# Reading a nanobody interface on an AMP-binding protein

A tryptophan sits on a helix of the target, with several phenylalanines nearby and short strands on either side. The target is an AMP-binding protein from Pseudomonadota, possibly a single domain of it, and the binder is a 122-residue nanobody. All structures and binding outcomes here are computed estimates, and none has been measured.

Target sequence: MLLPLSDVPRWYAERKPHGTIAIRHGQDTLTWDELEHGANRRARAFMAKGVKPGDFVAIGLPNGNAFFETSFAVWKCGATPTSLSWRGA

Starting nanobody: QVQLVETGGGLVQAGGSLRLSCAASGNIFGIDAMGWYRQAPGKQRELVAAINRDGNTKYADSVQGRFTISRDNAKNAVYLQMNSLTPEDTAVYFCNAAILQIGEYLELYAYWGQGTQVTVSS

Predicted structure:
Amino acid sequence: MLLPLSDVPRWYAERKPHGTIAIRHGQDTLTWDELEHGANRRARAFMAKGVKPGDFVAIGLPNGNAFFETSFAVWKCGATPTSLSWRGA
Amino acid sequence: QVQLVETGGGLVQAGGSLRLSCAASGNIFGIDAMGWYRQAPGKQRELVAAINRDGNTKYADSVQGRFTISRDNAKNAVYLQMNSLTPEDTAVYFCNAAILQIGEYLELYAYWGQGTQVTVSS
């Protein structure tokens, strides 16, 4: 891997035309820039709440744009996103 | 597409050891967490161990100190060394990975292997 996962949104936002769609769930989309900025905001909030490098962080969000932003935010903290529960799912 | 292929299950006597292996193949841009879950008859699937790309690990309390997870990032492979096995470890063991793919859009999904049976006789 040439690129840390935490850097993926920034790398693509810097190199793709402005407004290029990164994530699509039906009609709900995020551009690379929106994903990068949203993930950064969430990462800062997580670090302020004590998330540290090396932590495993359970995410209880349904599949969708918020799940992706949160996953990248956890990676930007140096932490690892995991499923909240695999029970029945 | 993406496949997870597990090997290493089988029958052992209590106190014995087994080593499970799992490799991911297919259209993979990146993998972060890989891990092992297990499901015994009549029970819910439970996390056994997880490891991230940097080598940080997490273990279920019931296996701490007996099981060791490791990975080979070049092969997209994860391993579970299981020592001091007891009949309570009997279960189907499933490999799991969170796999990032990039095609037209970014995709992030958890993938599961088919499962491998581990049976520990008393």
């Amino acid at each position: 891997m040439l690129l840390p996962l935490s850097d993926v949104p920034r790398w693509y936002a810097e190199r793709k035309p402005h407004g290029t769609i990164a994530i699509r769930h039906g009609q709900d989309t995020l551009t690379w820039d929106e994903l990068e900025h949203g993930a950064n905001r969430r990462a800062r909030a997580f670090m302020a709440k004590g998330v540290k490098p090396g932590d495993f962080v359970a995410i209880g969000l349904p599949n969708g744009n918020a799940f992706f932003e949160t996953s990248f935010a956890v990676w930007k903290c140096g932490a690892t996103p995991t499923s909240l529960s695999w029970r029945g799912a | 597409q993406v496949q997870l292929v597990e090997t290493g299950g089988g029958l052992v006597q209590a106190g014995g050891s087994l080593r499970l292996s799992c490799a991911a193949s297919g259209n993979i841009f990146g993998i972060d967490a890989m891990g092992w879950y297990r499901q015994a008859p009549g029970k819910q699937r439970e996390l056994v161990a997880a490891i991230n790309r940097d080598g940080n690990t997490k273990y279920a309390d019931s296996v701490q100190g007996r099981f060791t997870i490791s990975r080979d990032n070049a092969k997209n492979a994860v391993y579970l060394q299981m020592n001091s096995l007891t009949p309570e470890d009997t279960a189907v063991y499933f490999c799991n990975a969170a796999i990032l793919q990039i095609g037209e859009y970014l995709e992030l999904y958890a993938y599961w292997g088919q499962g491998t049976q581990v049976t520990v006789s008393s």

Numbering runs sequentially along each chain, without an antibody scheme. The tryptophan is target W75, which forms an aromatic patch with F67, F68 and F72. The nanobody's third binding loop, CDR3, covers this patch and reaches the target strand from A22 to R24. CDR1 also meets W75, while CDR2 lies against target F56 and T80.

Each step mutates the current lead, the best design so far, beginning with the starting nanobody.

## CDR3 and the target's strand

Q: Step 1 is Y105N/L108N. In your view, is it a gain or a loss for binding?

A: Seemingly neither; the prediction is a wash, and the lead stays. Binder Y105 lies against target I21, A22 and R24 and hydrogen-bonds to R24, whereas asparagine keeps only A22. Binder N108 largely lets go of target F67, F68 and W75, but binder Y109 moves onto them, which may compensate.

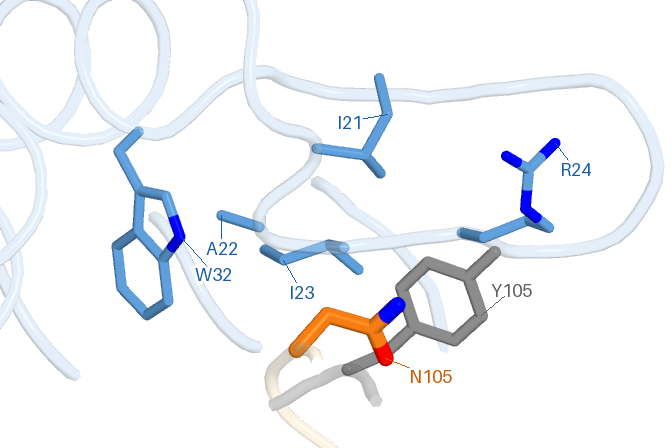
Y105N near target I21, A22 and R24, with the old side chain gray, the new one orange and target residues blue. Throughout, dashed lines are the polar contacts of just the one model drawn; the discussion ignores those that don't recur across predictions.

Q: Is step 2, A33Y/Y105Q, better than the current lead, worse, or the same?

A: Worse, by prediction. Binder A33 only grazes target T80 and P81, so tyrosine may lack room there, while glutamine removes the ring lying along the target strand. The variant has no reliable modelled position, and neither mutation can be singled out.

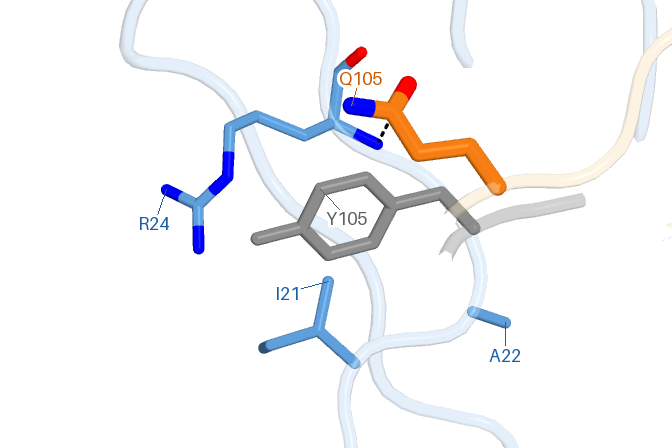
Y105Q beside target I21, A22 and R24.

## CDR1, CDR2 and their neighbors

Q: Does step 3, D32E/Y105W, improve the fit at the interface?

A: No, predicted binding worsens greatly. Binder D32 touches target L5 and hydrogen-bonds to W75. Glutamate keeps the charge but adds a carbon, which could spoil that geometry, and tryptophan enlarges the ring at binder position 105. No dependable structure emerges to test either idea.

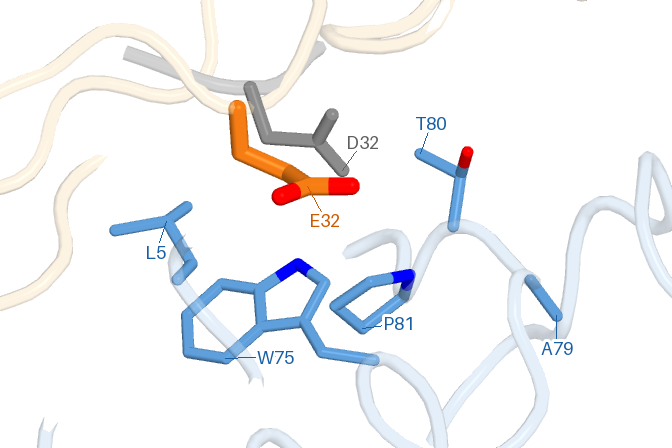
D32E among target L5, W75, T80 and P81.

Q: Would you call step 4, D32G/R53K, a gain or a loss?

A: Seemingly neither, as computed, so the lead is unchanged. Binder G32 gives up the hydrogen bond to target W75, and K53 loses the contact arginine makes with target L5. These interactions appear dispensable here, at least when the replacements add no bulk.

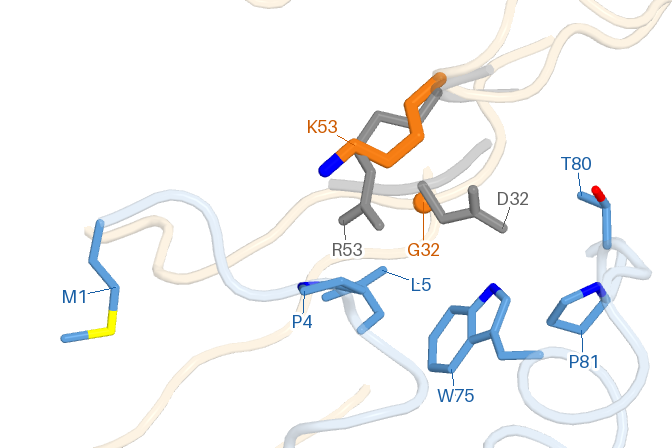
D32G/R53K with target L5, W75 and T80.

Q: How does step 5, R53S/Y105E, compare with the current lead?

A: It is predicted to be worse, with no settled placement. Serine is probably too short to reach target L5. Glutamate might seem a natural partner for target R24, but opposite charges alone do not ensure a good fit, and this pair shows no benefit.

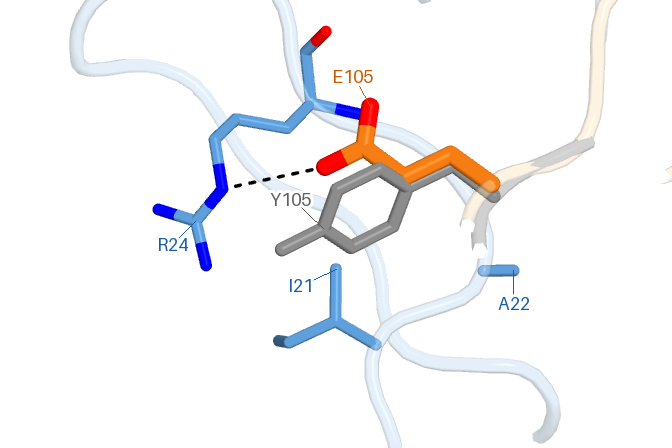
Y105E next to target I21, A22 and R24.

Q: Does step 6, D32L/A50V, make the surfaces more complementary?

A: No, computed binding falls sharply. Leucine cannot accept a hydrogen bond from target W75, and valine adds branching where binder A50 just brushes target F56. Since step 4 loses the same bond harmlessly, crowding seems the likelier cause, though the complex is too uncertain to show it.

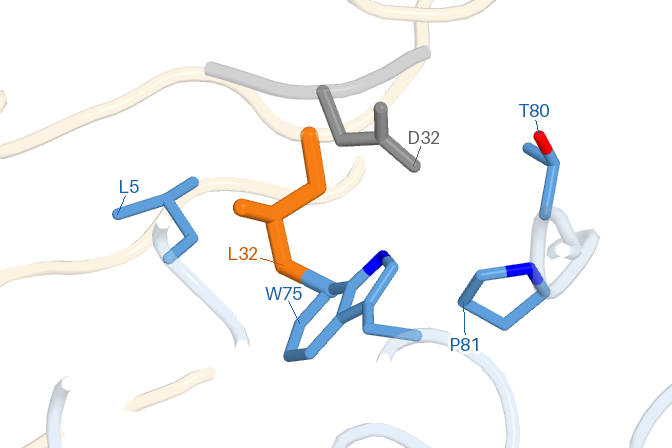
D32L near target L5, W75, T80 and P81.

Q: Is step 7, A33Y/I102A, a gain or a loss, would you say?

A: Seemingly a large loss, with no trustworthy arrangement predicted. Tyrosine again brings bulk toward target T80 and P81, while alanine removes most of the side chain that binder I102 rests on target Y12. Both variants containing A33Y fare poorly, but each carries another mutation.

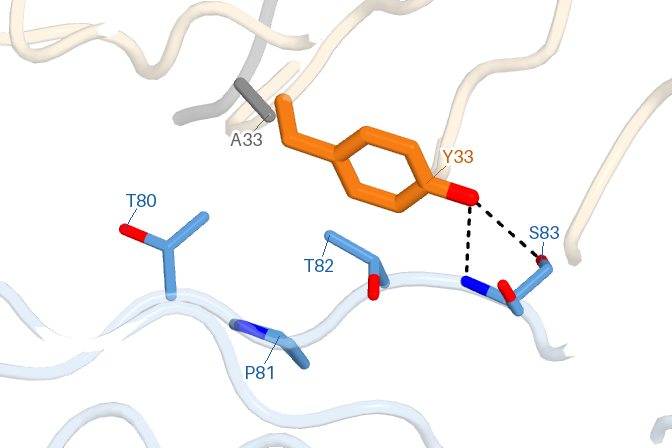
A33Y alongside target T80, P81, T82 and S83.

## CDR3 and CDR2 across the helices and strands

Q: Is step 8, A98L/L108R, better, worse or the same for binding?

A: Better, by prediction, and it becomes the current lead. Binder L98 reaches target P81, where alanine makes no lasting contact. Binder R108 mostly leaves the aromatic patch, and Y109 moves onto target F67 and F68. Binder L100 also gains target V8, while binder W112 loses target W86. The new nonpolar contact at 98 is a plausible source of the gain, but it is not isolated.

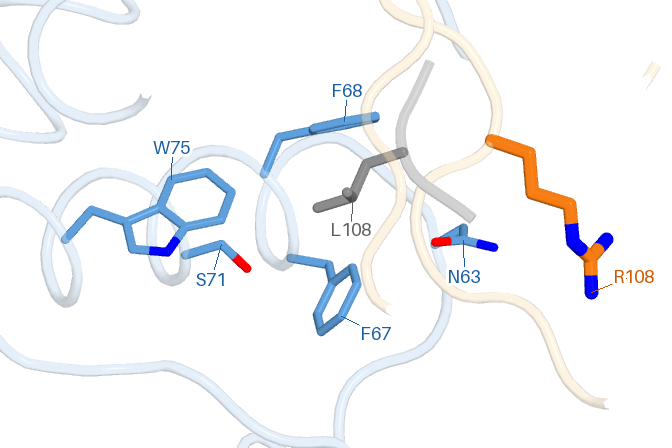
L108R with target N63, F67, F68 and W75.

Q: Does step 9, Y105W/E107I, improve complementarity?

A: No, modelled binding is much worse. Binder W105 still touches target R24 but loses the hydrogen bond, along with I21 and A22. Position 107 only skims target F68, before and after. Binder N52 also slips off target F56, and binder Y109 loses target W75 and a hydrogen bond to S71, suggesting that the disturbance spreads.

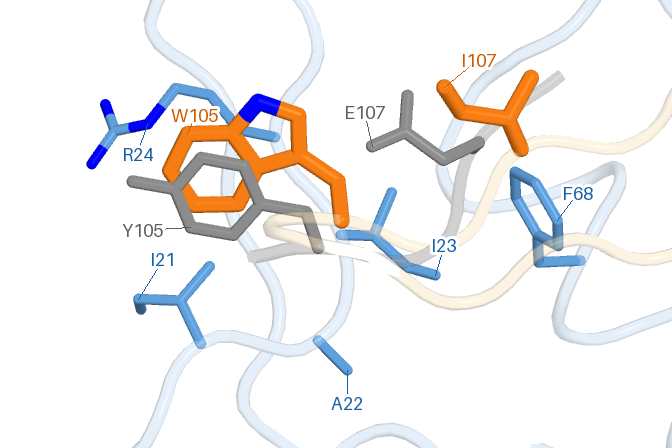
Y105W/E107I with target I21, A22, R24 and F68.

Q: What do you expect from step 10, T57L/Y105G, a gain or a loss?

A: A heavy predicted loss, without a credible placement. Binder T57 hardly meets target F56, whereas Y105 covers part of the target strand. Glycine removes that cover and makes the backbone more flexible, which may unsettle CDR3, although T57L could contribute.

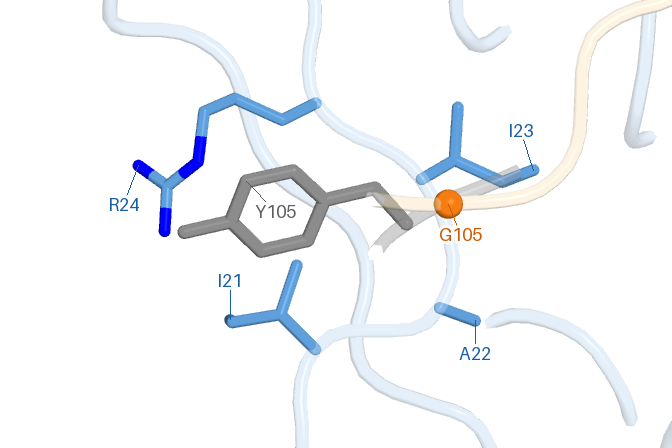
Y105G beside target I21, A22, I23 and R24.

Q: Does step 11, N56S/Y105R, come out above, below or level with the current lead?

A: Below it in predicted binding. The nanobody sits differently, with S56 off target F56 and R105 holding no stable contact. Repulsion between the new arginine and target R24 is one possible reason.

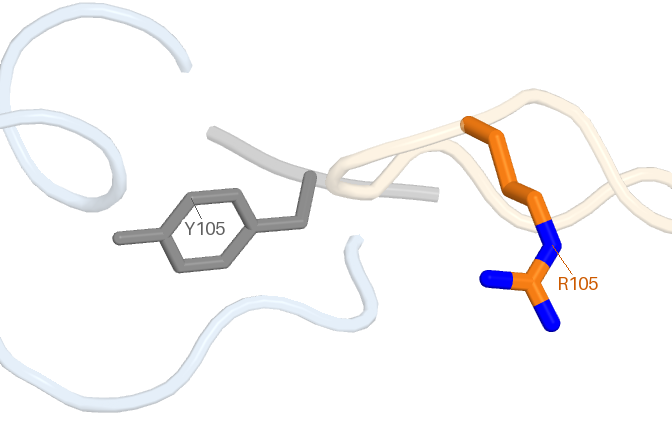
Y105R, with the old binder laid onto the new pose and no target residue near enough to draw.

Q: Does step 12, N52S/L106V, give a closer fit?

A: No, predicted binding drops steeply, and no clear pose is found. In the lead, binder N52 touches target F56 and hydrogen-bonds to T80. Binder L106 nestles among target I23, W32, F68 and F72, its backbone hydrogen-bonded to that of A22. Shorter side chains probably fall short at one or both sites.

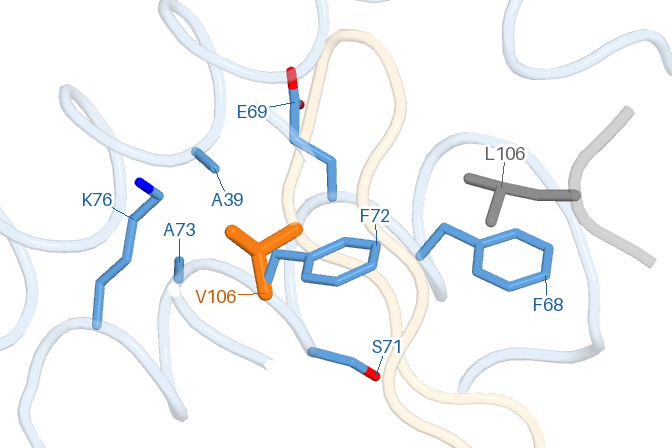
L106V, with the variant laid onto the earlier design's pose, near target F68, S71 and F72.

Q: Would you judge step 13, L100I/Y105H, a gain or a loss?

A: Seemingly a loss, as computed. Isoleucine branches nearer the backbone, and binder position 100 trades target V8, F68 and F72 for W75. Binder H105 hydrogen-bonds to the backbone of target I21 but leaves A22 and R24, and binder Y109 loses its bond to target S71. Even conservative swaps can redirect contacts.

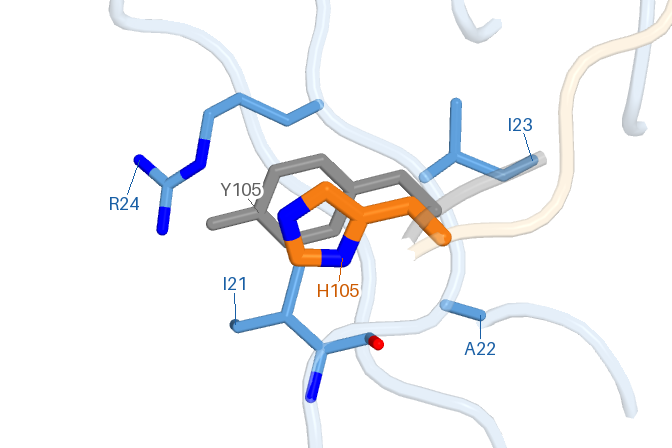
Y105H near target I21, A22, I23 and R24.

Q: Is step 14, T57S/E107T, better than the current lead, worse, or the same?

A: Worse, in the prediction. Binder positions 57 and 107 still only graze target F56 and F68, respectively, so their own contacts explain little. The nanobody shifts, however, and its Y37 and N96 lose hydrogen bonds to target S83, perhaps outweighing closer contact between binder R108 and target F68.

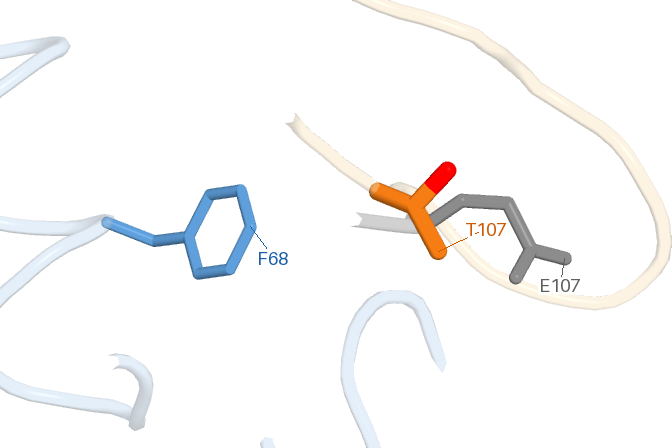
E107T beside target F68.

Q: Does step 15, D32A/I102V, improve the match with the target?

A: No, predicted binding is about unchanged, and the lead stays. The pose is different, though. Binder A32 leaves target W75, and position 102 moves from target Y12 to F46, V57, I59 and T70, with backbone hydrogen bonds to A58 and G60. This tie therefore says little about valine at the original site.

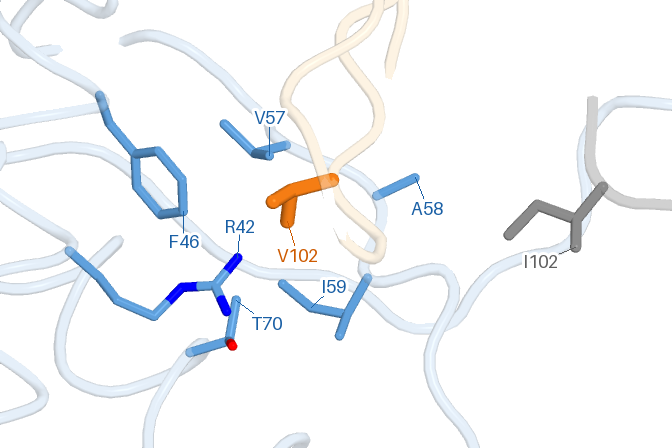
I102V, with the old binder laid onto the new pose, near target F46, V57, I59 and T70.

## The aromatic patch and its rim

Q: Is step 16, R108L/Y109F, a gain or a loss, in your view?

A: A large predicted gain, and it becomes the current lead. Binder L108 returns to target F67, F68 and W75, whose rings should suit leucine better than charged arginine. Binder F109, lacking the hydroxyl that bonds to target S71, rests against N63 instead. Binder F29 gains target L5, and binder D32 adds a hydrogen bond to target T80, while binder Y37 and N56 release target S83 and F56. The mutations may cooperate by leaving the patch to leucine, but their shares are unknown.

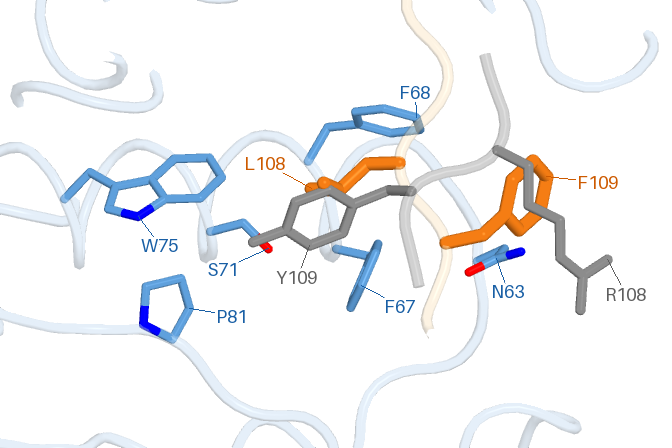
R108L/Y109F among target N63, F67, F68, S71 and W75.

Q: Against the current lead, is step 17, D32Y/I51R, better, worse or the same?

A: Far worse, by prediction, with no convincing complex. Tyrosine puts a large ring where binder D32 hydrogen-bonds to target W75 and T80. Binder I51 scarcely reaches target F56, so any harm from arginine might come through disturbing the nanobody's own packing.

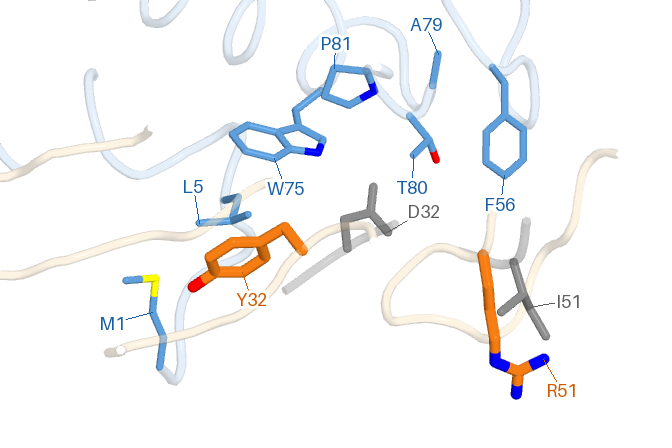
D32Y/I51R with target L5, F56, W75 and T80.

Q: Does step 18, D54G/F109H, improve complementarity?

A: Yes, predicted binding improves, and both mutations are kept. Binder H109 hydrogen-bonds to target N63, which phenylalanine only leans on, so a polar ring seems to suit this rim. Binder position 54 has no lasting target contact either way, though glycine could help indirectly by easing the CDR2 turn.

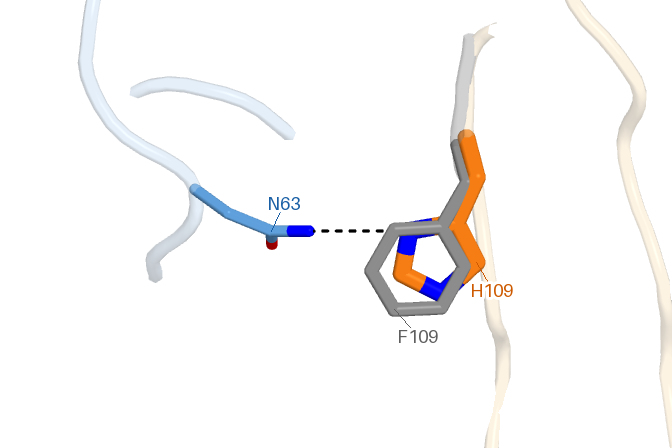
F109H beside target N63.

## The whole interface

The best design overall comes from step 18. It differs from the start by D54G/A98L/Y109H, has a confidently modelled interface and is predicted to bind far better.

Final nanobody: QVQLVETGGGLVQAGGSLRLSCAASGNIFGIDAMGWYRQAPGKQRELVAAINRGGNTKYADSVQGRFTISRDNAKNAVYLQMNSLTPEDTAVYFCNALILQIGEYLELHAYWGQGTQVTVSS

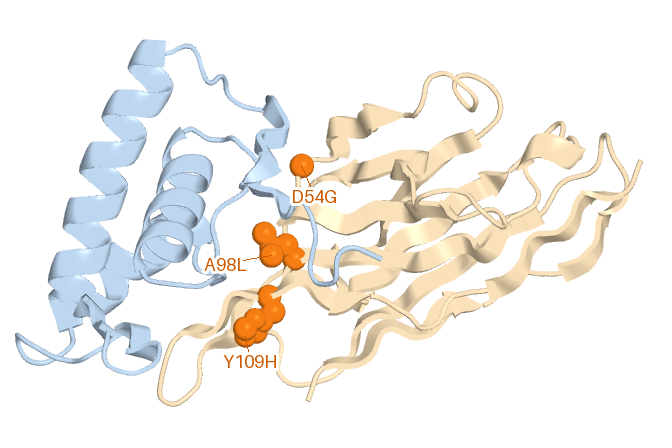
The final complex, with the target pale blue, the binder pale orange and side chains that differ from the start as orange spheres.

The predictions favor a nonpolar CDR3 center. Binder L108 covers target F67, F68 and W75, binder L100 meets target F72, and binder L106 fits between helix and strand while pairing with the backbone of target A22. Binder L98 and I102 extend this surface to target P81 and Y12, respectively.

Around that center, they favor hydrogen-bonding side chains: binder D32 for target W75 and T80, N52 for target T80, H109 for target N63, and Y105 for target R24. Binder F29 adds nonpolar contact with target L3, L5 and V8, while binder A50, N52 and K58 lie against target F56.

Because the mutations come in pairs, what to avoid is an inference. The predictions argue against enlarging binder positions 32 and 33, and against shortening N52 and L106 together. They also favor keeping tyrosine at binder position 105, where every variant with a replacement fares worse except the one with asparagine, which only ties.